# Designing a nanobody against an archaeal zinc ribbon protein

The target is a putative zinc ribbon domain-containing protein from Archaea, possibly a single domain of it: MEGNPCESCNRPMHSEKNHGGGFAGNPYCDFCTDGDGNLNSFEEIRKGMVDFAVSRDDIGTREAQEVANQHLRKMPAWRHLYEAE

The starting nanobody, numbered sequentially like the target: QVQLAESGGGLVQPGGSLRLSCSASGGIDIFLLVGWYRQAPGKQRELVASIKLRNPVTTNYADSVKGRFTISRDNVEKRVYLEMNNLKPEDTAVYYCNAEHYNYEYWGQGTQVTVSS

Folding the sequences together gives this model.
Amino acid sequence: MEGNPCESCNRPMHSEKNHGGGFAGNPYCDFCTDGDGNLNSFEEIRKGMVDFAVSRDDIGTREAQEVANQHLRKMPAWRHLYEAE
Amino acid sequence: QVQLAESGGGLVQPGGSLRLSCSASGGIDIFLLVGWYRQAPGKQRELVASIKLRNPVTTNYADSVKGRFTISRDNVEKRVYLEMNNLKPEDTAVYYCNAEHYNYEYWGQGTQVTVSS
Repeated sequence: MEGNPCESCNRPMHSEKNHGGGFAGNPYCDFCTDGDGNLNSFEEIRKGMVDFAVSRDDIGTREAQEVANQHLRKMPAWRHLYEAE
Repeated sequence: QVQLAESGGGLVQPGGSLRLSCSASGGIDIFLLVGWYRQAPGKQRELVASIKLRNPVTTNYADSVKGRFTISRDNVEKRVYLEMNNLKPEDTAVYYCNAEHYNYEYWGQGTQVTVSS
């Protein structure tokens, strides 16, 4: 059983197809990668999380950005972007 | 909060058909993955079918339903459907809609499907 969380978004990956490109060695999930398994841009992934939080929680964009940032600053793929500031 | 709603369950004879529908309060298309699970009394909940809604759009089916069930989406009505054909008594279960967006996961309350003479 492979339940390791995606290093980009923390989604649990339980099967080979949950991994980017369908490769079980990929630390990123298929939501966070393109069809070849390459990690999408930070801005693209953050935008997806922000838009979802706005729709889900009926909150403003500024608050949704804070929620997304709180999550993403913990992720191995993205924490370096927050440390540079 | 997002609320998922299932409809289309009911009682049907063996060999019959039903179409289940799943909707969400913000539109089902806000999710990346939508799936149908089922749970019969005394059994574990199991995946029946799933559809990834983009990047790319793909479907997945449990072996027990391949060729009989079809999962699909309607971009206009913002719904995901499970078309169930050639129903068998072993398909009797509560069917649940599940939706995922990155690390977020939501479940509906379930709709009963009963296949019986």

All structures and binding outcomes here are computer predictions, not measurements.

## 1. L32Y

Q: What happens when L32, in the binder's CDR1, becomes tyrosine?

A: The predicted effect is negative. In the parent, the best design so far, L32 rests against target F31. The mutant has no reliable placement on the target, so a larger, more polar side chain may fit poorly here.

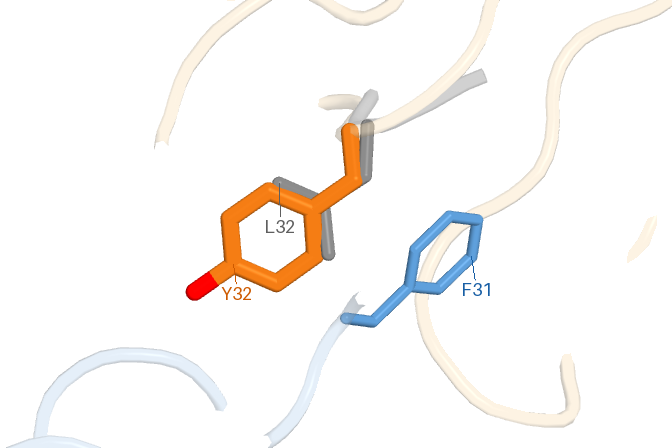
L32Y beside target F31, with the old side chain gray, the new one orange and target residues blue. These views use one predicted model apiece and draw its polar contacts as dashes; the text follows the consensus of the predictions, so the two can differ.

## 2. L32W

Q: How does tryptophan fare at the same position, in L32W?

A: This change also has a negative predicted effect. Leucine's contact with target F31 gives way to an uncertain binding mode. Both aromatic replacements do worse, suggesting limited room for a ring, and L32 stays.

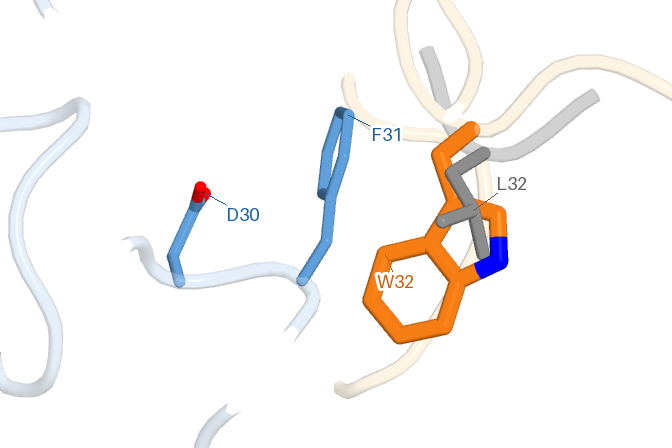
L32W with target D30 and F31.

## 3. Y102F

Q: What comes of removing a hydroxyl from the binder's CDR3 with Y102F?

A: The effect is predicted to be negative. Y102 lies against target C9, F31, C32, G48 and M49, a largely nonpolar patch. Phenylalanine keeps the ring, yet the mutant cannot be positioned with confidence. The parent's contacts do not explain why the hydroxyl matters.

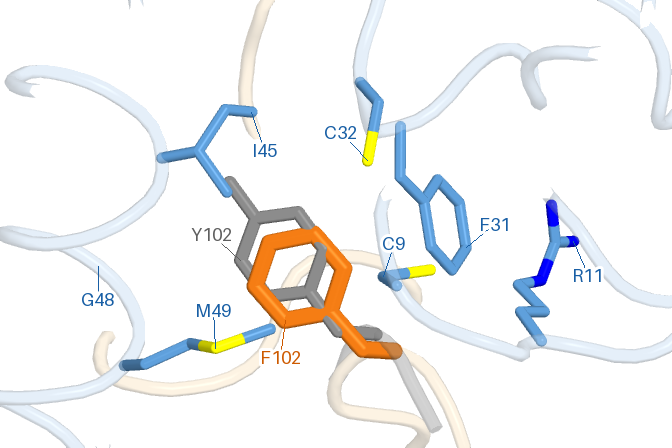
Y102F among target residues including C9, F31, C32 and M49.

## 4. L33I

Q: What does swapping leucine for its isomer do in CDR1, with L33I?

A: The predicted effect is negative. Binder L33 touches target F31, whereas the mutant lacks a dependable fit. Isoleucine is similarly hydrophobic but branches nearer the backbone, so shape is the likely problem.

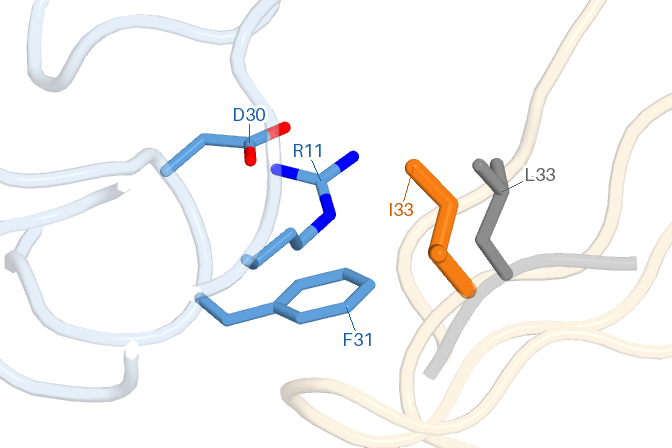
L33I near target R11, D30 and F31.

## 5. Y102L

Q: How does an aliphatic side chain do in the binder's CDR3, with Y102L?

A: The prediction is again a negative effect. No trustworthy complex emerges to replace tyrosine's packing around target C9, F31 and M49. Hydrophobicity alone seems insufficient here.

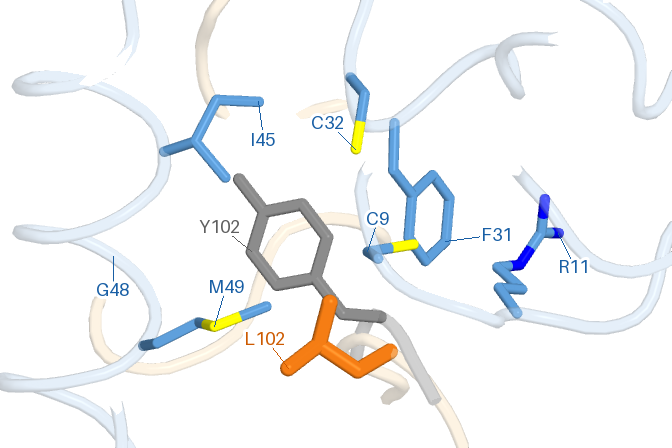
Y102L with target residues including C9, F31, C32 and M49.

## 6. Y102S

Q: And Y102S, which offers a hydroxyl without a ring?

A: Its predicted effect is negative too. Serine is too short to cover the patch beneath binder Y102, and the docking becomes uncertain. Taken together, the replacements suggest that this site prefers the whole tyrosine, which stays.

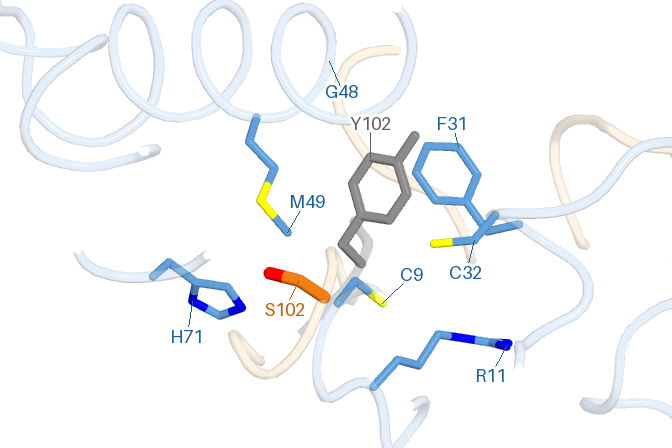
Y102S with target residues including C9, F31, M49 and H71.

## 7. N103H

Q: What follows from N103H, one step further along CDR3?

A: The predicted effect is positive, and this mutant becomes the parent. Binder N103 only grazes target C9, N10, R11, M49 and H71, while histidine settles against M49 and H71. Its flat ring probably fills space that asparagine leaves underused. Nearby, the hydrogen bond to target R56 passes from binder Y104 to Y106, and Y106 leaves target F52.

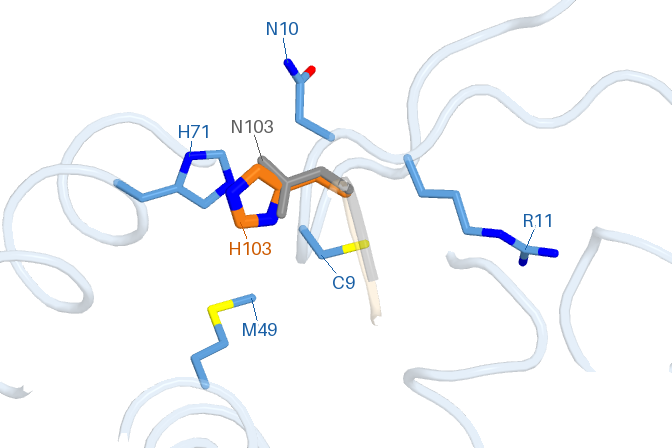
N103H with target C9, N10, R11, M49 and H71.

## 8. Y102R and Y104N

Q: What if two CDR3 tyrosines change together, as Y102R and Y104N?

A: A strongly negative effect is predicted. In the parent, Y102 covers its nonpolar patch, now including target I45, and Y104 lies on target F52 and R56. The mutant finds no convincing position. Putting charged and polar groups on these surfaces is plausibly costly, though the blame cannot be divided between the changes.

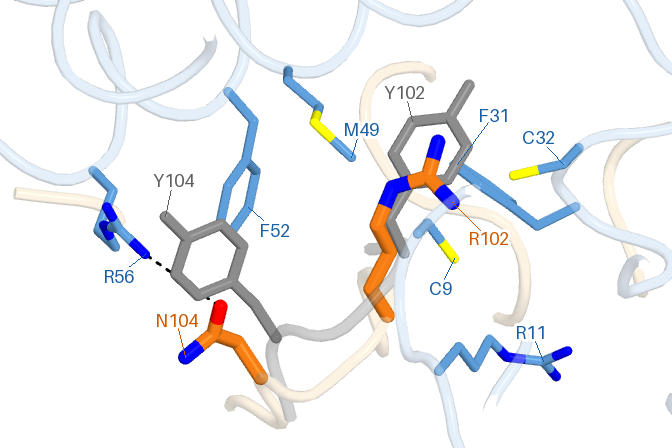
Y102R and Y104N with target residues including F31, M49, F52 and R56.

## 9. E100Y

Q: What does trading an acid for an aromatic ring do in CDR3, with E100Y?

A: The predicted effect is strongly negative. Binder E100 forms a salt bridge with target R11 and leans on target F31. Tyrosine cannot supply that charge, and the complex is no longer reliably modelled. The ion pair probably helps anchor the loop, although added bulk could also hurt.

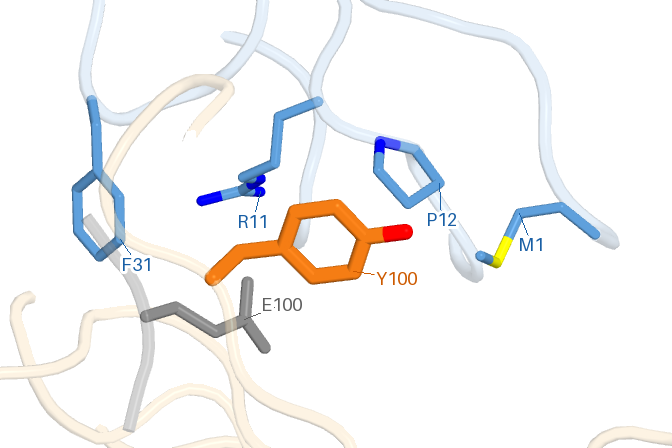
E100Y with target M1, R11, P12 and F31.

## 10. Y104F

Q: What happens when CDR3 loses a different hydroxyl, in Y104F?

A: The predicted effect is neutral, so the parent is kept. Phenylalanine sits against target F52 and R56 just as tyrosine does. The hydroxyl, which makes no hydrogen bond to the target in this parent, appears dispensable.

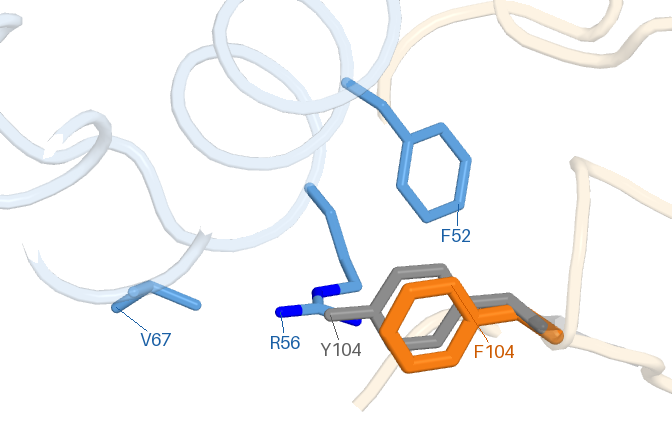
Y104F with target F52, R56 and V67.

## 11. Y102F

Q: How does Y102F fare now that the parent carries H103?

A: The predicted effect remains negative. This time the contacts can be read: F102 retains most of the patch but loses target I45. Binder K52 also loses its salt bridge to target D30, and the hydrogen bond to target R56 returns from binder Y106 to Y104. Tyrosine's extra reach may help seat the wider interface.

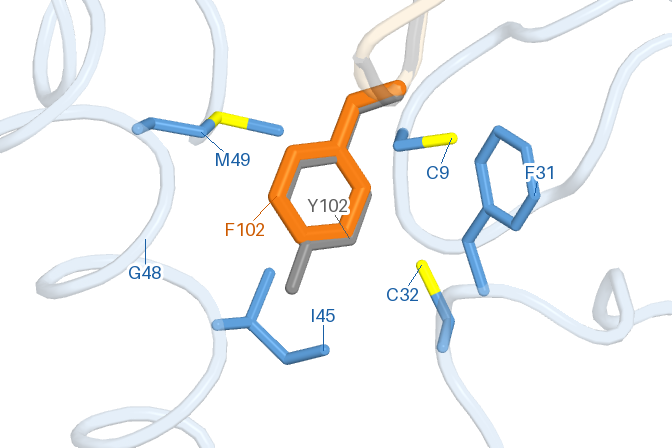
Y102F with target C9, F31, C32, I45, G48 and M49.

## 12. R54P

Q: What does proline do in the binder's CDR2, with R54P?

A: It has a positive predicted effect and is carried forward. Neither residue touches the target consistently. Elsewhere, binder Y104 takes over the hydrogen bond to target R56 from Y106, and binder Y102 loses contact with target G48. These shifts do not explain the gain, though proline might stiffen the loop in a useful shape.

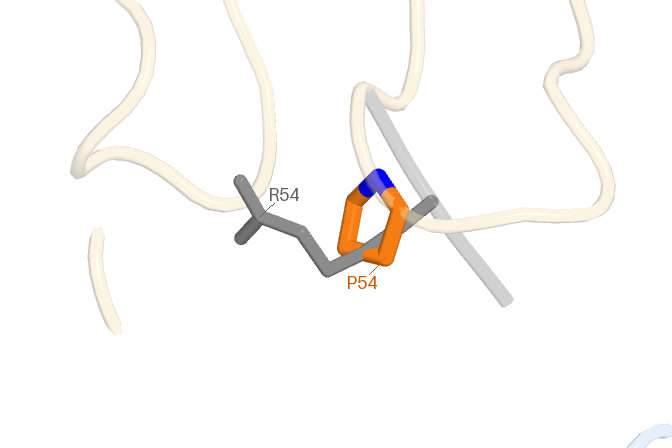
R54P, with no target residue close enough to be drawn.

## 13. L33M and Y104L

Q: What comes of pairing L33M in CDR1 with Y104L in CDR3?

A: Together their predicted effect is positive, and both enter the parent. M33 keeps leucine's contact with target F31. L104 stays on target F52 but gives up tyrosine's packing and hydrogen bond with target R56, so that bond seems unnecessary. Flexible methionine or compact leucine may fit better, but neither change is tested alone.

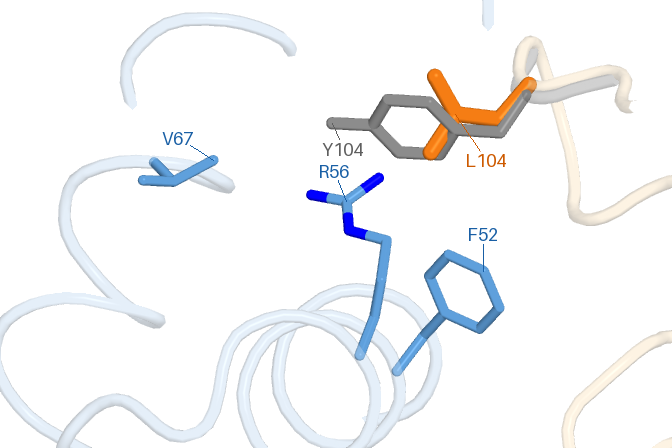
Y104L with target F52, R56 and V67.

## 14. I30V

Q: What happens when a CDR1 side chain is shortened by I30V?

A: The prediction shows essentially no effect, and I30 stays. Valine touches target F52 as isoleucine does, suggesting that the extra carbon adds little.

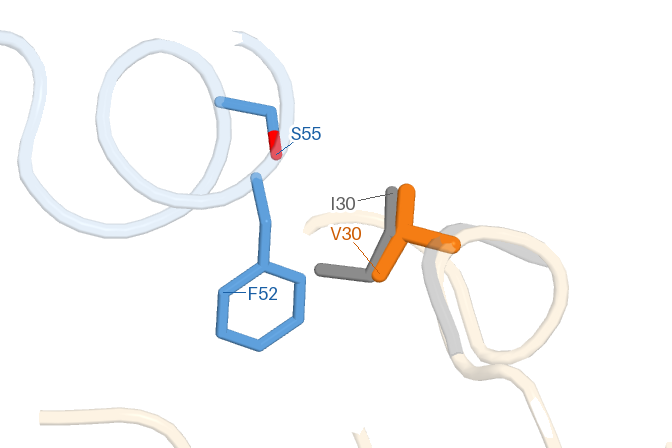
I30V with target F52 and S55.

## 15. H101I

Q: How does a hydrophobic replacement fare in CDR3, with H101I?

A: The effect is predicted to be negative. Both residues contact target F52, and binder Y102 regains target G48. However, binder H103 loses the hydrogen bond it makes to target H71 in the parent. Isoleucine may shift the loop enough to disturb that neighbour, and H101 is retained.

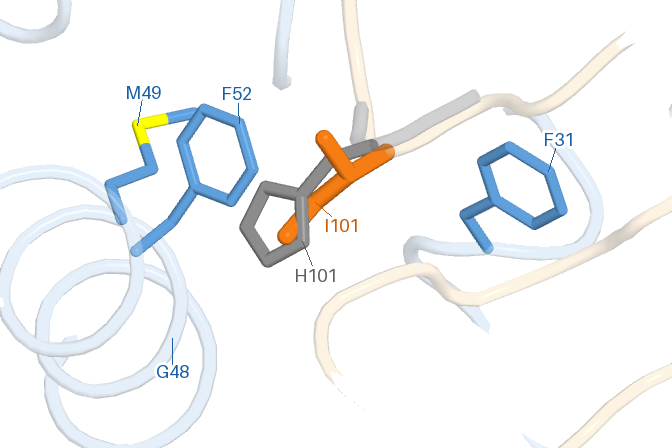
H101I with target F31, G48, M49 and F52.

## 16. L104D and Y106R

Q: What do the charges introduced by L104D and Y106R do in CDR3?

A: Their combined predicted effect is negative. D104 keeps leucine's contact with target F52 and adds a salt bridge to target R56. Binder R106 loses tyrosine's packing on F52 and brings a positive charge close to R56. Repulsion and lost packing may outweigh the new ion pair, though the changes are not separated.

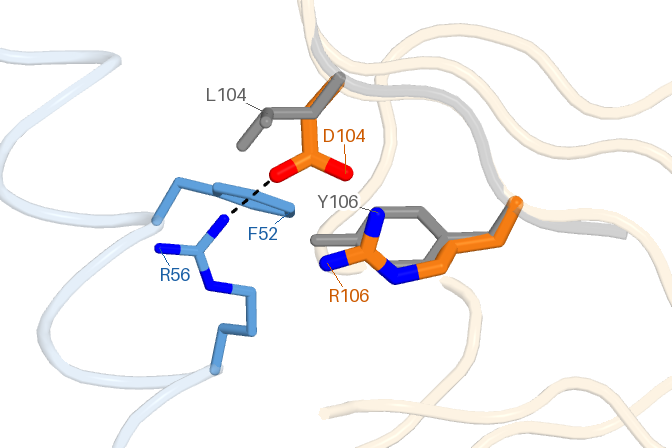
L104D and Y106R with target F52 and R56.

## What this target wants

The best design overall is the mutant from trial 13, carrying L33M, R54P, N103H and Y104L. Its interface is modelled with confidence, and its predicted binding is far better than that of the starting nanobody.

Its sequence is: QVQLAESGGGLVQPGGSLRLSCSASGGIDIFLMVGWYRQAPGKQRELVASIKLPNPVTTNYADSVKGRFTISRDNVEKRVYLEMNNLKPEDTAVYYCNAEHYHLEYWGQGTQVTVSS

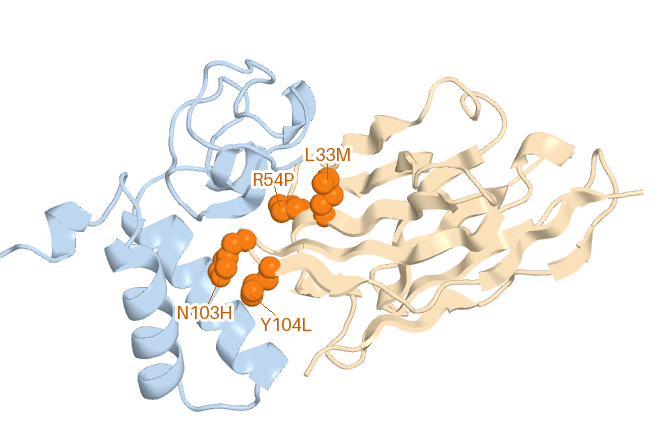
The final complex, with the target pale blue, the binder pale orange and the side chains that differ from the start as orange spheres.

The predictions favor an interface centred on CDR3. Binder position 102 does best as tyrosine, spread over target C9, F31, C32, I45 and M49. Beside it, E100 supplies an acid for target R11, and H103 packs against target N10 and H71, hydrogen bonding to the latter.

Around target F31, they favor leucine at binder position 32 and an unbranched methionine or a leucine at 33. Target F52 gathers binder I30, F31, H101, L104 and Y106. Position 30 tolerates valine, 101 prefers histidine to isoleucine, and 104 accepts aromatic or aliphatic packing without a hydroxyl. In CDR2, proline is favored over arginine at 54, while K52, never varied, pairs with target D30.

The predictions argue against bulky aromatics at binder position 32, isoleucine at 33, tyrosine in place of the acid at 100, and every tested replacement of Y102. They also disfavor the paired changes that put charged or polar residues on the surface around target F52, even when a new salt bridge forms.